# Designing a minibinder for Rhizobium wenxiniae MutT

Target, the NUDIX-family 8-oxo-dGTP pyrophosphatase MutT: MSILLITTRETRRWTIPKGWPIKGLKPHEVAQREAWEEAGAKGRAKRKPLGHFTYIKWLAGDEAVPACVAVHVMEVKHMKKNFPERGERRLDWVSPAEATRMVAEPDLQALFRKLEFRYSR

Starting binder: NLSEEDEYYQDYGADMEARLARRILRRNRGRMSPRLRRYMRVHIRLFERMAAGTATIADLARQRRLYRALSPRDRALLDEAYDEEYGR

Here is the predicted structure of the unmutated complex.
Amino acid sequence: MSILLITTRETRRWTIPKGWPIKGLKPHEVAQREAWEEAGAKGRAKRKPLGHFTYIKWLAGDEAVPACVAVHVMEVKHMKKNFPERGERRLDWVSPAEATRMVAEPDLQALFRKLEFRYSR
Amino acid sequence: NLSEEDEYYQDYGADMEARLARRILRRNRGRMSPRLRRYMRVHIRLFERMAAGTATIADLARQRRLYRALSPRDRALLDEAYDEEYGR
């Protein structure tokens, strides 16, 4: 099993594709749109969340605040070369163990372990 | 072809998470360890402060210390409780 990771635009940290709520879209529909826009990934996201994680969001002037992300699983059916944010981020397909080592958030690391356990065999 | 992958998600309001965590604590406190109950209270407080715009990195660090102290059994119960609420 491989997990798609991307880098953030400004700090270049490895994370999953993520975004803010969009009026008129259900949470899993937002997840599908962000995967498409940020990584060119097409598929169907599960409606039930896998879980959530918190991260440090950096603001102007060296300020930082906590932020939260609800996480949905999407099986990627297709990767497209042309997509809205092409060229803005690095993309990598990695094992759950590699993903755990690449991200900083302990609750995101736990979600990769939960995903591996749930979809193993 | 491609193996199963992560993800996608939205950011959602800290208020919604705080409400969800309160339900989880209320419904499950009798089978939670004292350590897990303390984590839940600190977690709820963190998210209430996030919703109010007053959360700090120190608040997050406090919650993370308690999360890291959870046993594997505590984490499994927490995951189960969240899955139960997501299925409602």

All structures and binding outcomes here are computed predictions, not measurements.

## Round 1

With the starting binder as the reference, is a variant with Glu5 to Arg, Tyr8 to Lys and Ala51 to Ser going to bind the target worse?

Prediction: No, better. None of these positions makes steady contact with the target before or after, so the contacts leave the gain unexplained. This variant becomes the reference.

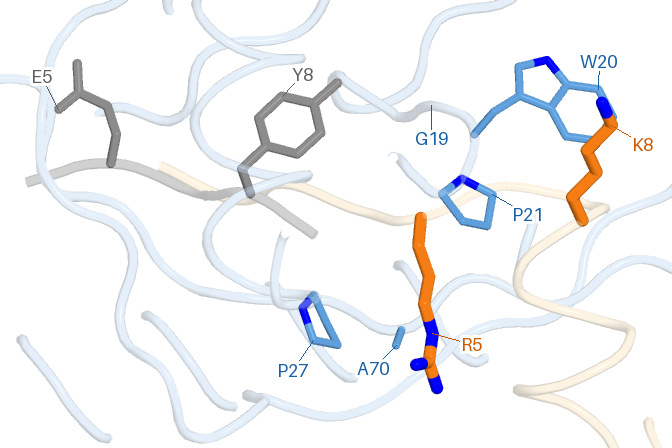
Tyr8 to Lys and Glu5 to Arg near target Trp20 and Pro21, with the old binder laid onto the new pose, old side chains gray, new ones orange and target residues blue. These views use one predicted model apiece and draw its polar contacts as dashes; the text goes by what most predictions agree on, which may be fewer bonds.

## Round 2

Would the Gly87 to His variant bind less well than the reference?

Prediction: Yes, far less well. Either residue only grazes target Lys48, but the binder shifts and its Tyr86 loses contact with that lysine. A bulkier residue may fit poorly at this end of helix 4. Gly87 stays.

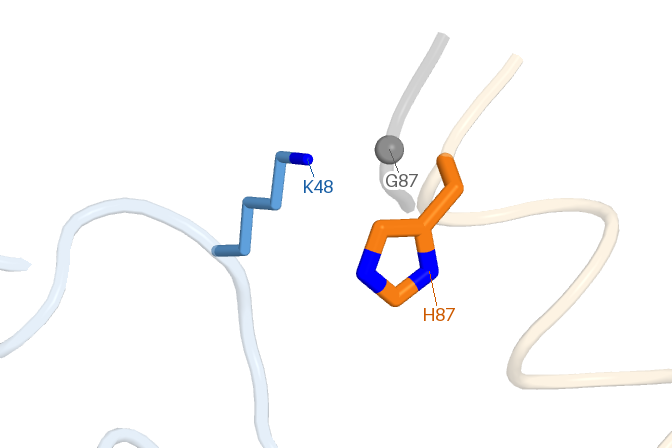
Gly87 to His beside target Lys48.

## Round 3

What does Arg64 to Ile mean for binding?

Prediction: Greatly reduced binding. From helix 3, Arg64 hydrogen-bonds to the backbone of target Thr54 and rests against target Pro106. Isoleucine keeps the proline contact, but its side chain cannot donate a hydrogen bond, and the pose shifts. The lost bond is the likely cause, and Arg64 stays.

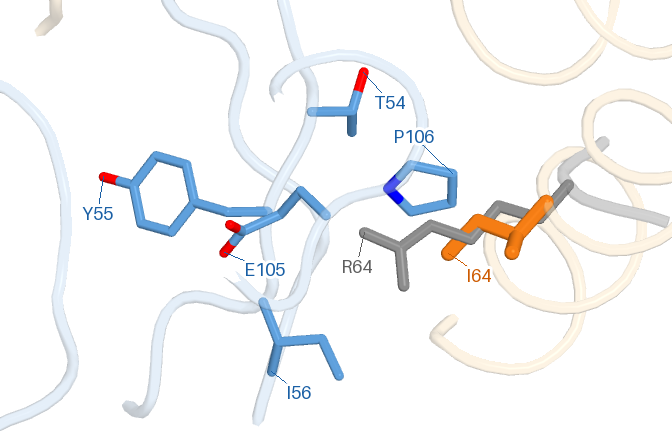
Arg64 to Ile with target Thr54 and Pro106.

## Round 4

With Glu4 to Met, Gln10 to Met and Asp83 to Asn, would you call the binder stronger or weaker?

Prediction: Much weaker, with no reliable placement on the target. In the reference, Glu4 has no lasting contact and Gln10 brushes target Val69, while Asp83 forms salt bridges with target Lys114 and Arg118 and a backbone hydrogen bond to target Lys48. Losing that charge is a plausible cause, though this round cannot separate the replacements. All are dropped.

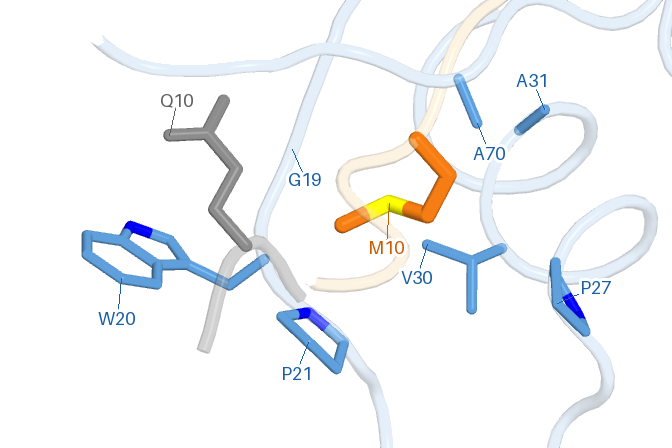
Gln10 to Met near target Trp20 and Ala70, with the variant laid onto the earlier pose.

## Round 5

Is the His43 to Asn variant going to bind worse?

Prediction: No, better. His43, in helix 2, lies against target His52, which the smaller asparagine hardly reaches. The binder shifts, so that its Phe47 meets target Thr54 and its Leu60 leaves it. Less bulk may let the helix settle more favorably. This variant is the new reference.

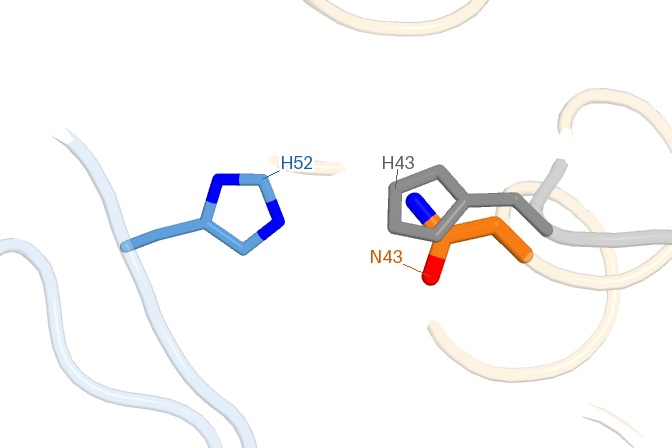
His43 to Asn beside target His52.

## Round 6

Would the Asp6 to Asn variant bind less well than the reference?

Prediction: No, about as well. Asp6, in the N-terminal loop, has no steady partner. In a shifted pose, asparagine contacts target Ala31, hydrogen-bonds to its backbone and pairs backbone to backbone with target His72. Binder Glu17 also gains a hydrogen bond to target His52. These additions bring no clear benefit, and the reference stands.

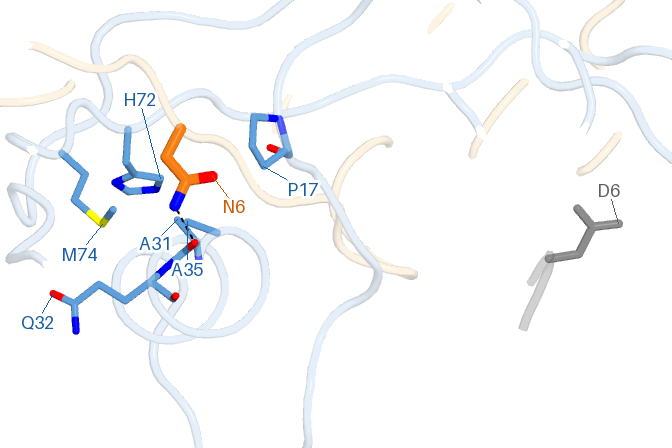
Asp6 to Asn near target Ala31 and His72, with the old binder laid onto the new pose.

## Round 7

How does Tyr67 to Asp affect binding?

Prediction: Essentially unaltered binding. Tyr67, in helix 3, covers target Pro106 and Asp107, whereas aspartate makes no stable contact. The pose shifts and some packing from helix 2 is lost, but binder Arg64 gains a salt bridge to target Asp107 and binder Arg75 moves away from the like-charged target Arg113. These changes may cancel out. Tyr67 stays.

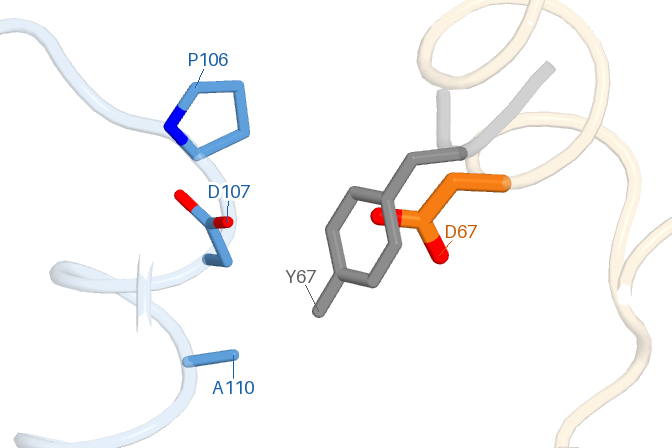
Tyr67 to Asp with target Pro106, Asp107 and Ala110.

## Round 8

Would Leu2 to Met together with Asp6 to Asn give a stronger or weaker binder?

Prediction: Stronger. Neither loop position holds a contact with the target, before or after, so there is no visible explanation. Asn6 alone made little difference, which points to Met2 or to the combination. Both enter the reference.

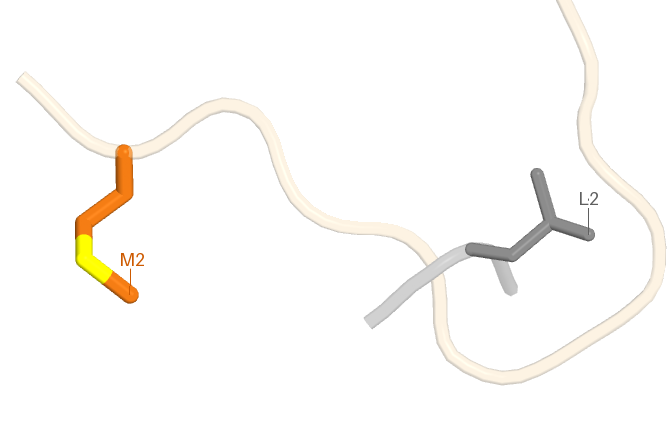
Leu2 to Met, with the old binder laid onto the new pose and no target residue near enough to draw.

## Round 9

Is a variant with Arg5 to Tyr and Ala55 to Phe going to bind worse?

Prediction: Yes, far worse, and no dependable pose emerges. Arg5 only skims target Trp20, while Ala55, in the loop between helices 2 and 3, sits against target Pro66. A phenyl ring could crowd that spot, but Tyr5 may also contribute. Neither is kept.

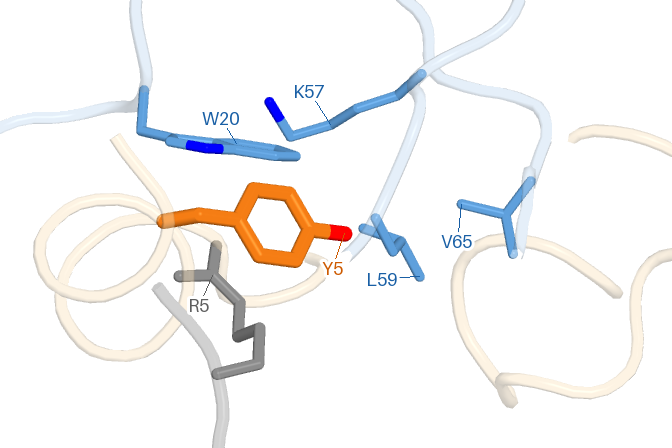
Arg5 to Tyr near target Trp20 and Leu59, with the variant laid onto the earlier pose.

## Round 10

Would a variant with Asn1 to Ala and Met50 to Trp bind less well than the reference?

Prediction: Yes, much less well, with its position on the target uncertain. Asn1 has no steady contact, but Met50, in helix 2, nestles among target Thr54, Pro66, Ala67 and Cys68. Rigid, bulky tryptophan probably fits poorly where flexible methionine sits, although it is not tested alone. The reference stands.

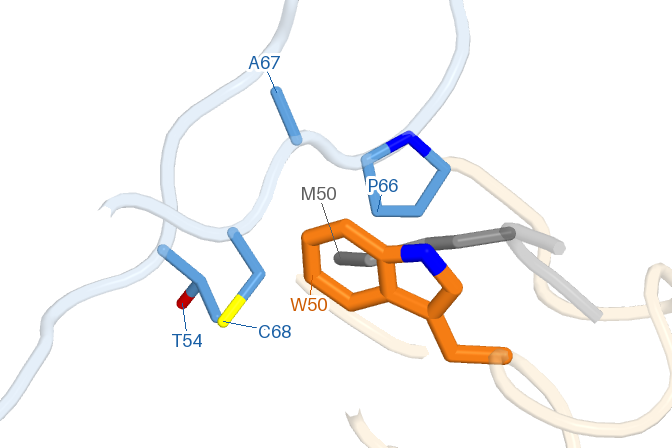
Met50 to Trp with target Thr54, Pro66, Ala67 and Cys68.

## Round 11

What do Glu17 to Ser, Leu46 to Gln and Tyr86 to Leu together mean for binding?

Prediction: Sharply reduced binding, without a credible pose. In the reference, Glu17 leans on target His52, Leu46 on target Pro66, and Tyr86 on target Pro49 and Gly51. Smaller or more polar side chains could loosen these separate patches, but no one replacement can be blamed. All are discarded.

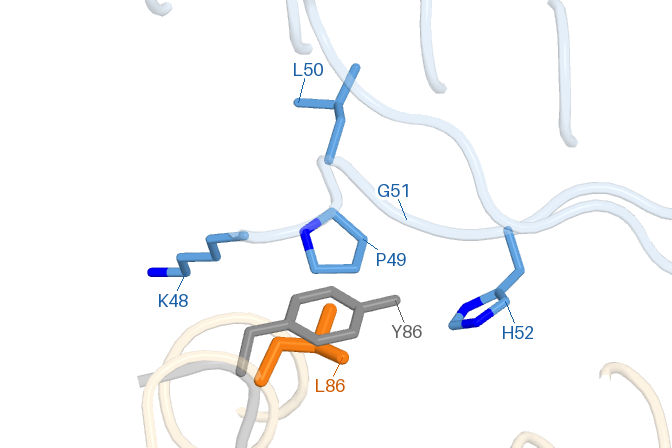
Tyr86 to Leu beside target Pro49 and Gly51.

## Round 12

With Ala55 to Gly, would you call the binder stronger or weaker?

Prediction: Neither; comparable to before. Without the methyl group, contact with target Pro66 becomes marginal. Binder Ile57 also leaves that proline, and binder Leu60 takes over from Phe47 against target Thr54. The methyl appears dispensable, but removing it gains nothing, so Ala55 stays.

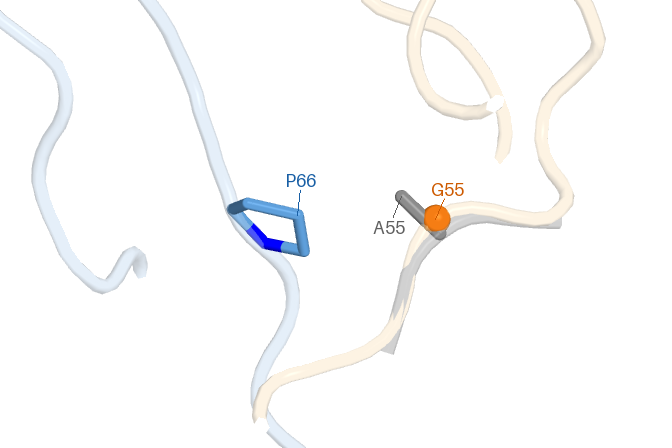
Ala55 to Gly beside target Pro66.

## Round 13

Is a variant with Tyr9 to Phe and Tyr86 to Gln going to bind worse?

Prediction: No, about equally. Phe9 keeps the tyrosine's nonpolar contacts with target Leu59 and Val65 but loses target Trp20 and Lys57. Gln86 holds on to target Pro49 but not Gly51. A new hydrogen bond from binder Glu17 to target His52 may offset these losses. The reference is unchanged.

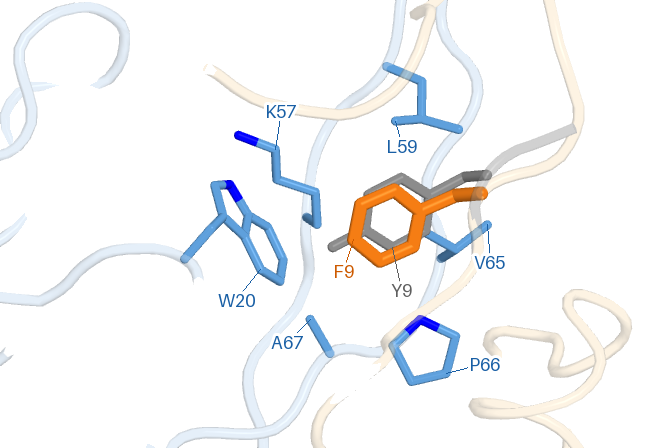
Tyr9 to Phe with target Trp20, Lys57, Leu59 and Val65.

## Round 14

Would a variant with Gln63 to Tyr and Tyr86 to Glu bind less well than the reference?

Prediction: Yes, less well. Gln63, in helix 3, scarcely meets target Thr54 and Asp107, whereas tyrosine packs against the former and hydrogen-bonds to the latter. Glu86 keeps target Pro49 and trades Gly51 for Lys48, and the pose shifts. These mostly favorable-looking contacts do not explain the decline. Both replacements are dropped.

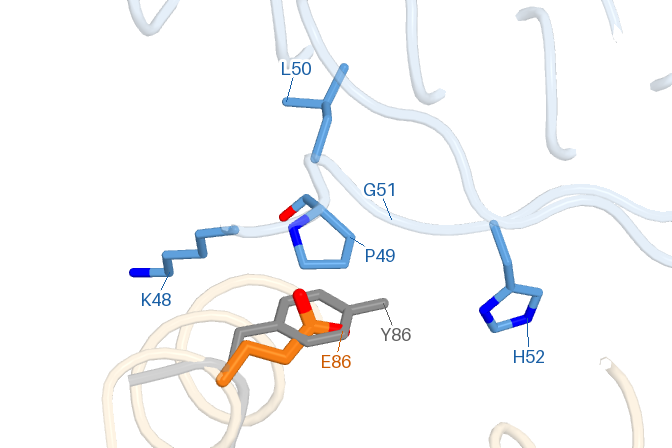
Tyr86 to Glu with target Lys48, Pro49 and Gly51.

## Round 15

What is the consequence of Tyr67 to Ile for binding?

Prediction: Enhanced binding. Isoleucine keeps the contacts with target Pro106 and Asp107. Binder Arg68 now reaches target Pro106, binder Arg75 reaches target Ala110, and binder Leu60 displaces Phe47 at target Thr54. A compact nonpolar side chain may let its neighbors approach while preserving the packing that aspartate gave up. This variant becomes the reference.

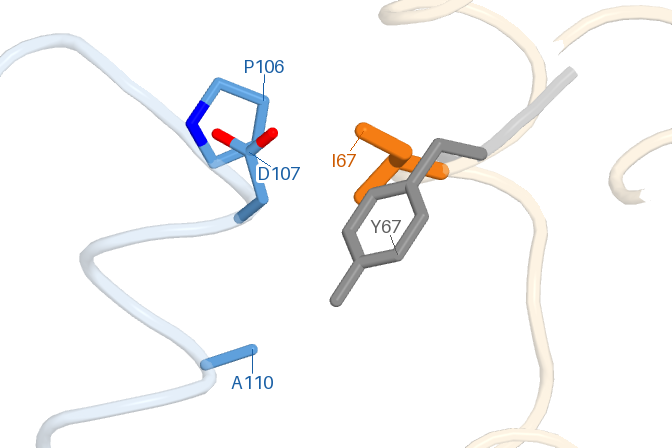
Tyr67 to Ile with target Pro106, Asp107 and Ala110.

## Round 16

Would Ile57 to Leu, Arg64 to Ile and Arg75 to Lys make a stronger or weaker binder?

Prediction: Weaker. Leu57 preserves the contacts with target Ile56, Ala64, Val65 and Pro66. Ile64 again forfeits the hydrogen bond to target Thr54, and Lys75 leaves target Ala110 to sit near the positive target Arg113. Round 3 makes Ile64 the main suspect, though repulsion may contribute. None is kept.

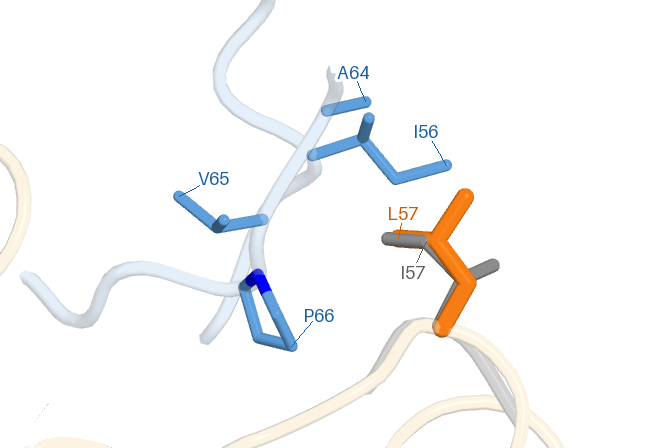
Ile57 to Leu with target Ile56, Ala64, Val65 and Pro66.

## Round 17

Is the Asp83 to Asn variant going to bind worse?

Prediction: Yes, far worse. In helix 4, the salt bridges to target Lys114 and Arg118 give way to a hydrogen bond with Lys114. Binder Asp79 picks up a salt bridge to that lysine, evidently without making up the loss. Since asparagine is similar in size, the missing charge is the likely cause, here and perhaps in round 4. Asp83 stays.

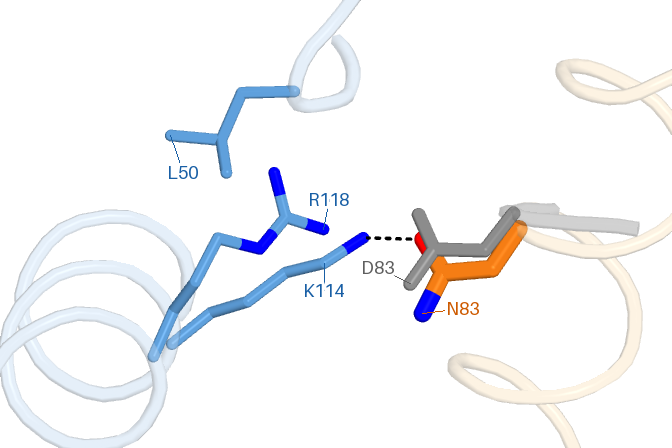
Asp83 to Asn with target Lys114 and Arg118.

## What the predictions favor

The best design is the round 15 variant: NMSERNEKYQDYGADMEARLARRILRRNRGRMSPRLRRYMRVNIRLFERMSAGTATIADLARQRRLIRALSPRDRALLDEAYDEEYGR

It carries Leu2 to Met, Glu5 to Arg, Asp6 to Asn, Tyr8 to Lys, His43 to Asn, Ala51 to Ser and Tyr67 to Ile. It is predicted to bind far better than the starting binder, with a confidently modelled interface.

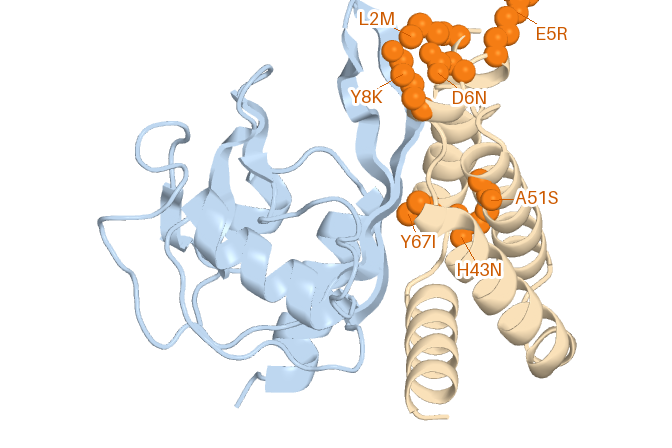
The final complex, with the target pale blue, the binder pale orange and side chains that differ from the start as orange spheres.

The predictions most clearly favor two polar anchors on the binder: a negative charge at 83 facing target Lys114 and Arg118, and arginine at 64 hydrogen-bonding to the backbone of target Thr54. Between the partners, binder Leu46, Phe47, Met50, Ile57 and Leu60 form a nonpolar patch over the target surface around Thr54, Pro66 and Cys68, though none is varied alone.

Compact side chains are favored nearby: asparagine at binder position 43, by target His52, and isoleucine at 67, against target Pro106. The N-terminal replacements accompany predicted gains but offer no rule about contacts.

The predictions argue against neutralizing Asp83, putting isoleucine at 64 or enlarging Gly87 to histidine. Large aromatics at 50 and 55 also look risky, although each comes with another replacement. Extra contacts alone do not ensure better predicted binding.